Mutations in a minibinder against a DUF6504 domain-containing protein

The target was a DUF6504 domain-containing protein from unclassified Anaerolineae.

Target sequence: MTSVEYRELVTVVPLTCGKLPLEFTWRGRRHRVRSVESFHTETKSHRNGVIQRRFFRLRTASGMRCLLSQEVERETWHLEKVLINQGGVR

Starting binder sequence: DERIVFVTVRNKKKKVDVTVTISVVLYGKKKPVVKKKVTIKAGKTKTIKVDATGASALLVTGQIKGKKPFLVSAHFFEPDDPPIERIPALVQ

This is the structural model for those sequences.
Amino acid sequence: MTSVEYRELVTVVPLTCGKLPLEFTWRGRRHRVRSVESFHTETKSHRNGVIQRRFFRLRTASGMRCLLSQEVERETWHLEKVLINQGGVR
Amino acid sequence: DERIVFVTVRNKKKKVDVTVTISVVLYGKKKPVVKKKVTIKAGKTKTIKVDATGASALLVTGQIKGKKPFLVSAHFFEPDDPPIERIPALVQ
Repeated sequence: MTSVEYRELVTVVPLTCGKLPLEFTWRGRRHRVRSVESFHTETKSHRNGVIQRRFFRLRTASGMRCLLSQEVERETWHLEKVLINQGGVR
Repeated sequence: DERIVFVTVRNKKKKVDVTVTISVVLYGKKKPVVKKKVTIKAGKTKTIKVDATGASALLVTGQIKGKKPFLVSAHFFEPDDPPIERIPALVQ
């Protein structure tokens, strides 16, 4: 299958200067980032300006794979989804 | 304490060989500790040995001729990690 979508606000402890997530807290539980597997940026035009989001596909120390997003201007973070990849686990 | 990391760079493309310059940068350092141009056949891997002693994290970036550099992966070390480990780095 693919994923479970959450789109929930998280708090992030960044690695210096707010560029890479080191740790995030989701539903009261801390998750240490083990690796960032990929990265991309989306930019959308809005009538009140430009919204830029950075997306990090990452694996946590516990083995969870998820997609984290950062809205750059507001410096807010969301857990977009948790990835369930049956073939990738094996 | 000593920390040696083997970065296993994999070409995930099925039909196309990839020539990429891999840079491994330890967090807090300005210069790459490894910068190496590798050609990786479709579906194959190349392994880069990295001395990451004292590092809390390492970043792997890639650059293909004529394209902007891109983040391949990042890895964050923990105090109780083994002194020798393998870290995947997928090039797409």

All structures here were computer models, and the binding outcomes were predicted from them rather than measured.

1. The first candidate changed K to D at position 30 of the binder, reversing the charge of a loop residue that had no steady contact with the target. It underperformed the starting design in silico, so that design remained the baseline. The mutant could not be placed on the target with confidence. A charge reversal can alter a loop's shape or its longer-range electrostatics, but the contacts gave no explanation here.

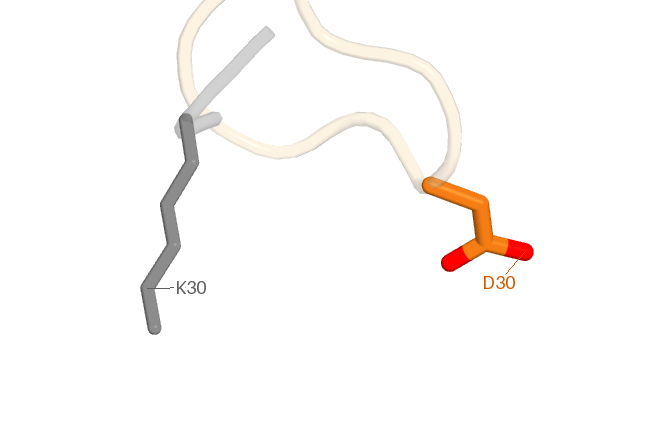
K to D at binder position 30, overlaid on the earlier design's pose, with the old side chain gray and the new one orange; target residues, blue in close-ups, were too distant to draw. Here and below, any dashes link polar atoms that lie close in one sampled model; the text follows the consensus of the predictions, so the two can differ.

2. Two mutations came together: L to Q at position 71 and E to D at position 85. L71, in the binder's sixth strand, had packed against target F39, and E85, in the seventh, had formed a salt bridge with target R34. In silico the pair underperformed the baseline by a wide margin and was dropped. No reliable binding arrangement emerged. Glutamine is a polar substitute for leucine beside an aromatic ring, and aspartate keeps glutamate's charge with a shorter reach. Either could have done the damage.

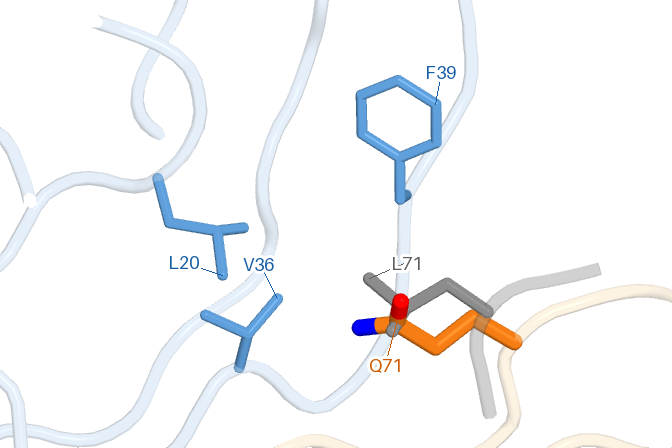
L to Q at binder position 71, overlaid on the earlier design's pose, with target L20, V36 and F39.

3. This candidate combined Y to I at position 27 with H to D at position 75. The binder's loop residue Y27 had rested on target L15 and T16 and hydrogen-bonded to T16, while H75, in the sixth strand, had lain against target R34. The candidate heavily underperformed in silico, and the baseline stood. Its position on the target was uncertain. Isoleucine lacks tyrosine's ring and hydroxyl, and aspartate, although opposite in charge to arginine, is generally a poor strand former. The effects of the two mutations could not be separated.

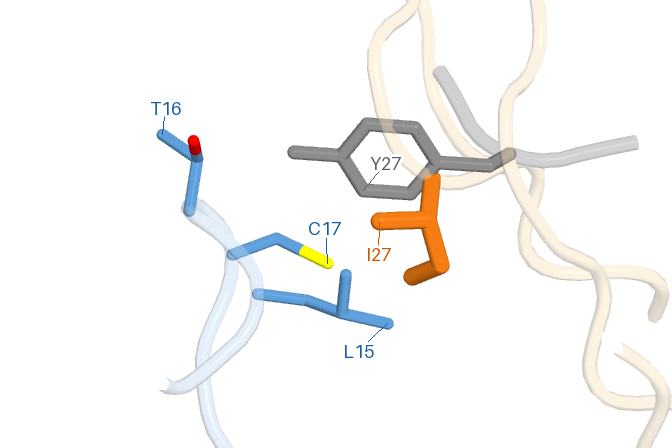
Y to I at binder position 27, with target L15, T16 and C17.

4. A to G at position 74 removed a methyl group from the binder's sixth strand. A74 had packed against target V36 and paired with it through backbone hydrogen bonding, as neighboring strands do in a sheet. The mutant underperformed greatly in silico and was not kept. With no dependable model of the complex, the reason could only be inferred: glycine offers no side chain for packing, and its flexibility makes a strand costlier to hold in place.

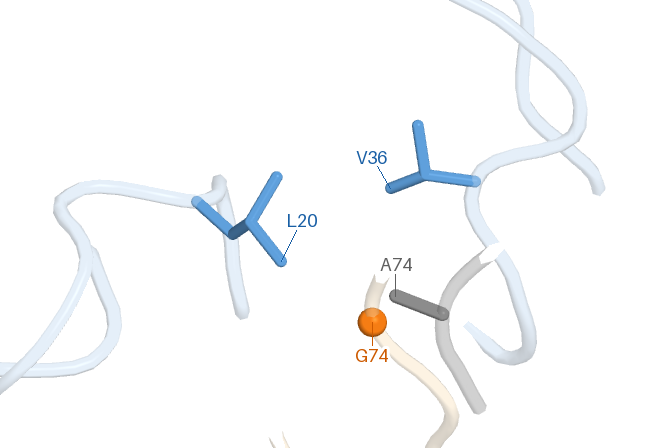
A to G at binder position 74, with target L20 and V36.

5. The next mutation was E to P at position 85, where the binder's glutamate had made a salt bridge to target R34. In silico, this candidate underperformed severely, leaving the starting design as the baseline. It had no well-defined placement on the target. Proline removes the negative charge and also lacks the backbone NH that strands use for pairing, so the cause may have been the missing salt bridge, a distorted seventh strand, or both.

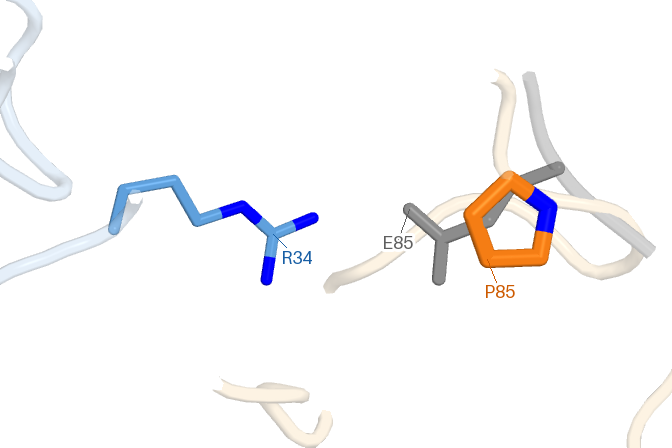
E to P at binder position 85, overlaid on the earlier design's pose, with target R34.

6. I to R at position 64 put a long, charged side chain into a binder loop where isoleucine had made no lasting contact with the target. This candidate far outperformed the baseline in silico and replaced it. R64 made no steady target contact either, and binder Y27 lost its packing on target L15 and T16 along with its hydrogen bond to T16. The contacts therefore did not explain the gain. One possibility was an indirect effect on the binder's fold, since arginine suits a solvent-facing loop better than isoleucine does.

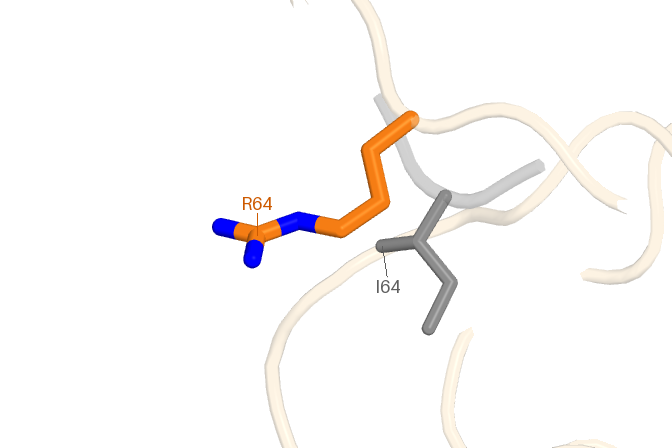
I to R at binder position 64, with no target residue near enough to draw.

7. A to G at position 74 was tried again, now on the baseline carrying R64. The binder's alanine had still packed against target V36 and hydrogen-bonded to its backbone. The glycine version underperformed in silico and was set aside. This time the model showed the backbone pairing intact and the packing on V36 gone, while binder L59 gained contact with target L20. The alanine methyl thus appeared to contribute something that backbone pairing alone could not supply.

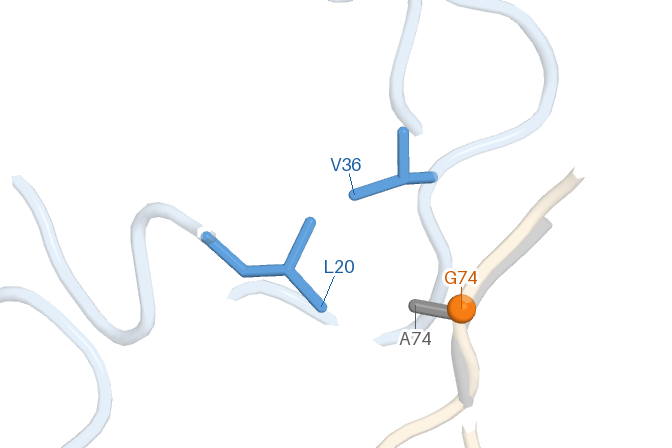
A to G at binder position 74, shown beside target L20 and V36.

8. Two side chains in the binder's sixth strand were enlarged, by A to L at position 74 and F to W at position 76. A74 had paired with and packed on target V36. F76 had sat against the hydrophobic target residues L20, L22 and V33, with its backbone hydrogen-bonded to target R34. The double mutant underperformed by a large margin in silico and was discarded. No trustworthy bound arrangement was found. Crowding was a plausible cause, because extra bulk can push paired strands apart, but neither mutation could be singled out.

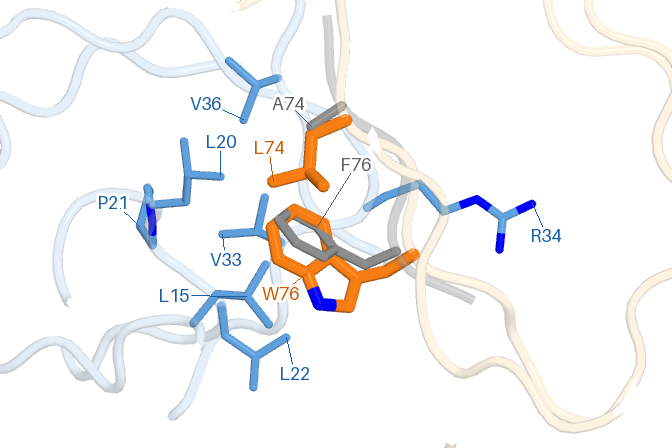
F to W at binder position 76 and A to L at position 74, with target L15, L20, P21, L22, V33, R34 and V36.

9. F to N at position 76 placed a small polar amide where the binder's aromatic ring had touched target L20, L22 and V33. The baseline was retained, as the candidate underperformed it in silico. N76 kept the backbone hydrogen bonding to target R34 and added a hydrogen bond to the backbone of V33, and binder L59 gained packing on target L20. The ring's hydrophobic contacts disappeared, however. A new hydrogen bond was apparently poor compensation for uncovering a nonpolar patch.

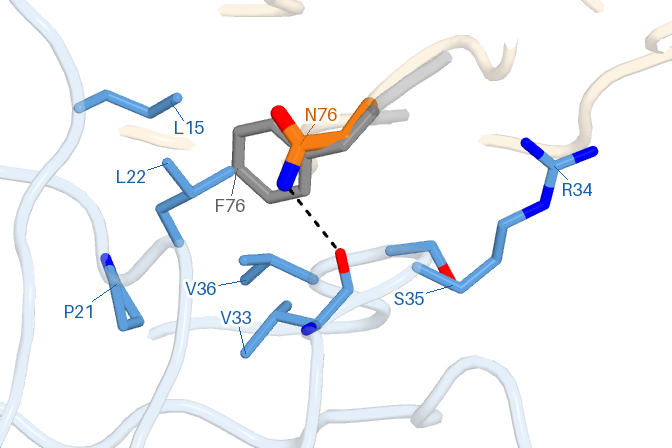
F to N at binder position 76, with target L15, P21, L22, V33, R34, S35 and V36.

10. A to S at position 74 added a hydroxyl to the small binder side chain that had rested on target V36. Serine underperformed alanine in silico and was not carried forward. Like glycine in candidate 7, it preserved the backbone pairing with V36 but lost the packing. Taken together, these substitutions suggested that small size was not enough, and that the side chain facing this valine also needed to be nonpolar.

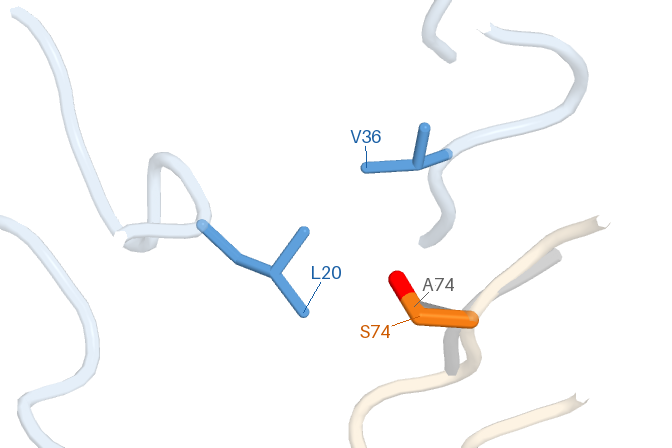
A to S at binder position 74, with target L20 and V36.

11. K to D at position 30 returned, this time in the R64 baseline, where the binder's K30 had packed against target T16. The candidate outperformed in silico and became the baseline, now carrying D30 and R64. D30 also packed on T16, so the contacts showed no clear reason for the advantage. The same mutation had underperformed in candidate 1, when position 30 had no steady contact with the target. Its effect may therefore have depended on how this loop sat against the target.

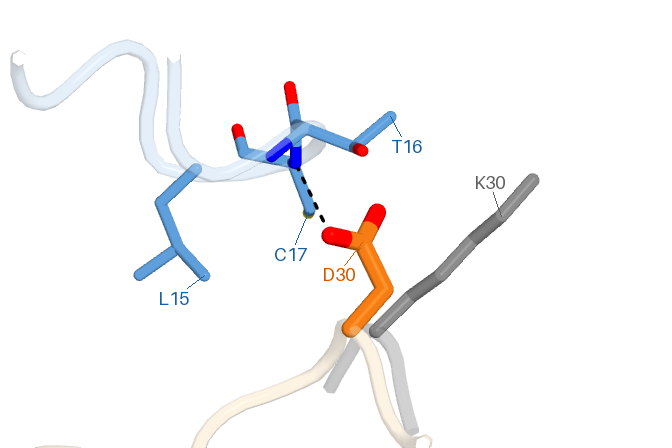
K to D at binder position 30, with target L15, T16 and C17.

12. F to L at position 76 exchanged the binder's aromatic ring for a smaller hydrophobic group. In this baseline F76 had contacted target L20, L22, V33 and R34. In silico the leucine candidate underperformed, so phenylalanine stayed. L76 maintained the backbone hydrogen bonding to R34 and the packing on L22, V33 and R34, but it no longer reached L20. Alongside the asparagine result, this suggested that the patch called for a side chain both nonpolar and broad enough to span it.

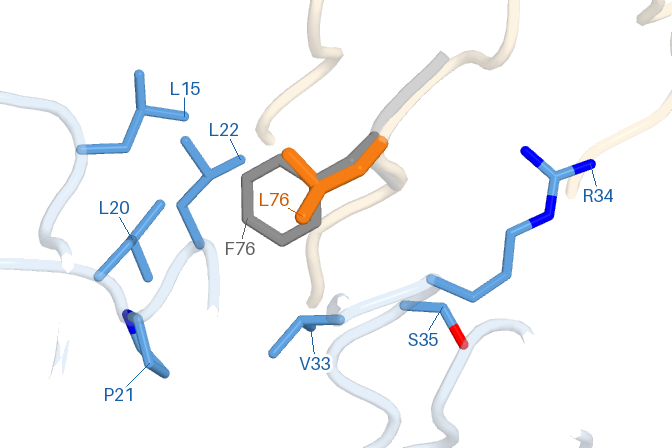
F to L at binder position 76, with target L15, L20, P21, L22, V33, R34 and S35.

13. S to I at position 73 introduced a branched hydrophobic residue into the binder's sixth strand, where serine had only grazed target V36 and E37. The mutation underperformed the baseline in silico and was left behind. I73 packed against target S35, binder L71 and F76 gained contact with target V36, and binder H75 gained contact with target R34. These additions did not account for the result, and they showed that a model with more contacts need not have better predicted binding.

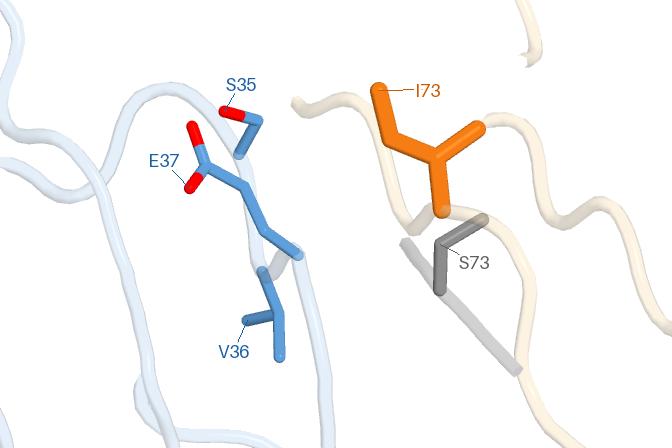
S to I at binder position 73, with target S35, V36 and E37.

14. This candidate paired V to A at position 7 with E to L at position 78. V7, in the binder's first strand, had no steady target contact, while the loop residue E78 had formed a salt bridge with target R32 and packed on target R34. Together the mutations outperformed the baseline in silico, and both were carried forward with D30 and R64. A7 remained off the interface, and L78 packed against R32 and R34. Binder F76 also reached target L15, and the backbone of binder F77 gained a hydrogen bond to R32. Leucine can lie along the hydrocarbon stem of an arginine, which may have outweighed the lost salt bridge. Neither mutation was tested alone, however, so an effect of A7 on the fold was also possible.

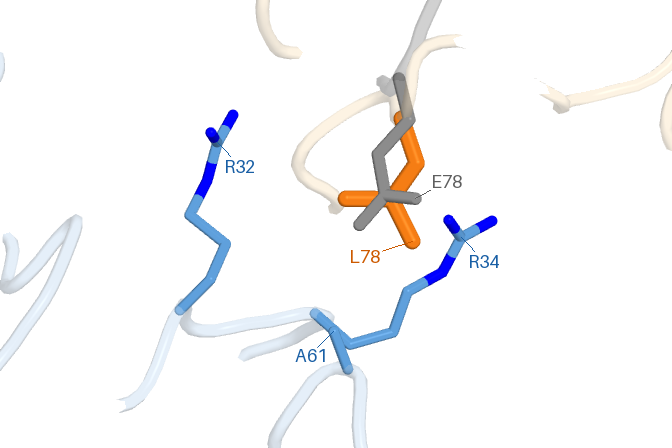
E to L at binder position 78, with target R32, R34 and A61.

15. V to T at position 33 altered a residue in the binder's third strand that had made no persistent contact with the target. The candidate roughly matched the baseline in silico and was not adopted. T33 likewise stayed out of the interface. Threonine shares valine's branched shape and its preference for strands, which probably made the exchange easy to accommodate.

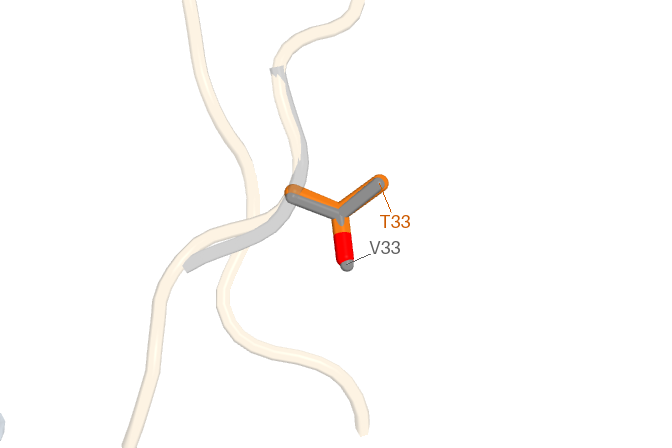
V to T at binder position 33, with no target residue close enough to show.

16. V to I at position 91 lengthened a side chain in the binder's seventh strand, where valine had not engaged the target steadily. Performance in silico was essentially unchanged, and the baseline kept V91. Isoleucine found no steady target contact either, so its extra carbon presumably had little to act on.

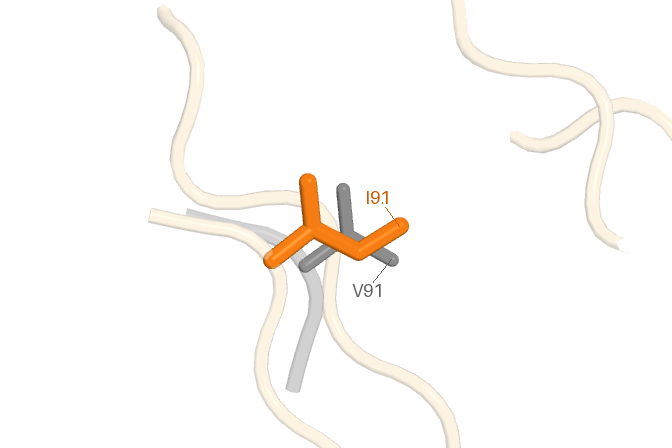
V to I at binder position 91, with no target residue within drawing range.

17. V to K at position 72 brought a positive charge into the binder's sixth strand, where valine had lightly brushed target E37 and S38. The lysine candidate underperformed in silico and was dropped. K72 only skimmed target V36, E37 and S38, forming no salt bridge with the glutamate. Elsewhere, binder D30 lost the hydrogen bonds it made in this baseline to the backbone of target T16 and C17, and binder E85 lost its salt bridge with target R34. Replacing a strand-favoring valine may have shifted the binder enough to disturb these distant contacts.

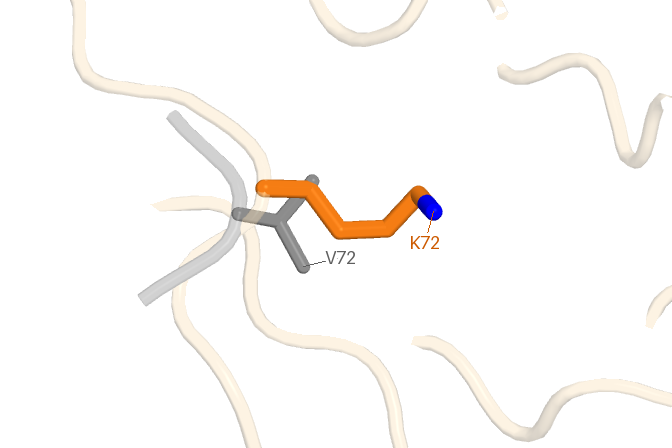
V to K at binder position 72, with no target residue near enough to draw.

18. I to L at position 22 changed the branching of a side chain in the binder's second strand, at a site without steady target contact. In silico the candidate performed about level with the baseline, which stayed in place. The binder's L22 did not engage the target either, and its similar size and hydrophobicity probably left the fold much as it was.

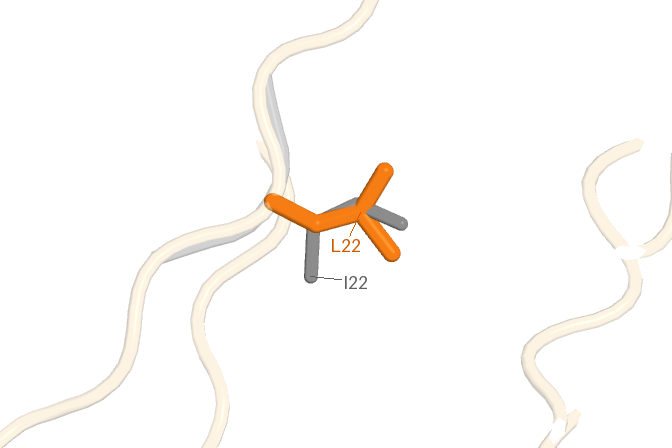
I to L at binder position 22, with no target residue close enough to show.

The best design overall was candidate 14, which far outperformed the starting design in silico and had a confidently predicted interface. It carried V to A at position 7, K to D at position 30, I to R at position 64 and E to L at position 78.

Final binder sequence: DERIVFATVRNKKKKVDVTVTISVVLYGKDKPVVKKKVTIKAGKTKTIKVDATGASALLVTGQRKGKKPFLVSAHFFLPDDPPIERIPALVQ

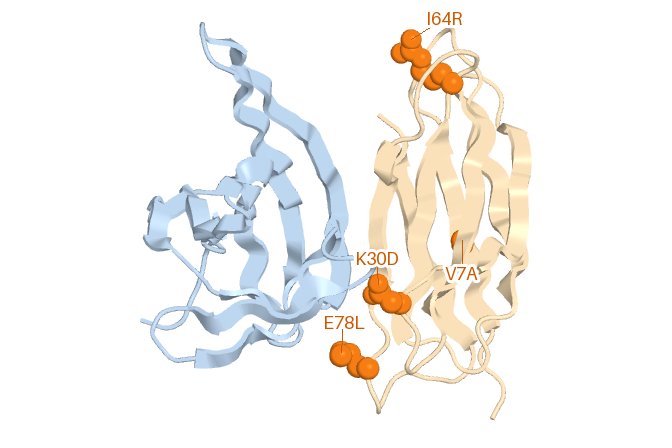
The whole final complex, with the target pale blue, the binder pale orange and the side chains that differ from the start shown as orange spheres.

The predictions favored a binder whose sixth strand paired with the target's backbone, through A74 at target V36 and F76 at target R34. Position 74 did best with a small nonpolar side chain, and position 76 with phenylalanine, which covered target L15, L20, L22 and V33. Binder L59 and L71 extended this hydrophobic contact to target L20 and F39, respectively, although neither was mutated alone.

Around that core, the favored design surrounded target R34 with salt bridges from binder D81 and E85, a hydrogen bond from H75 and packing from L78. Target R32 met L78 and the backbone of binder F77. In another binder loop, D30 hydrogen-bonded to the backbone of target T16 and C17, and P32 rested on T16. Aspartate at position 30 was favored only once R64 was present, and R64 itself brought a large predicted gain without any steady target contact.

The predictions argued against glycine or serine at binder position 74, asparagine or leucine at 76, and enlarging both positions together. They also disfavored lysine at 72, isoleucine at 73 and proline at 85, while conservative exchanges away from the interface, at 22, 33 and 91, made little difference.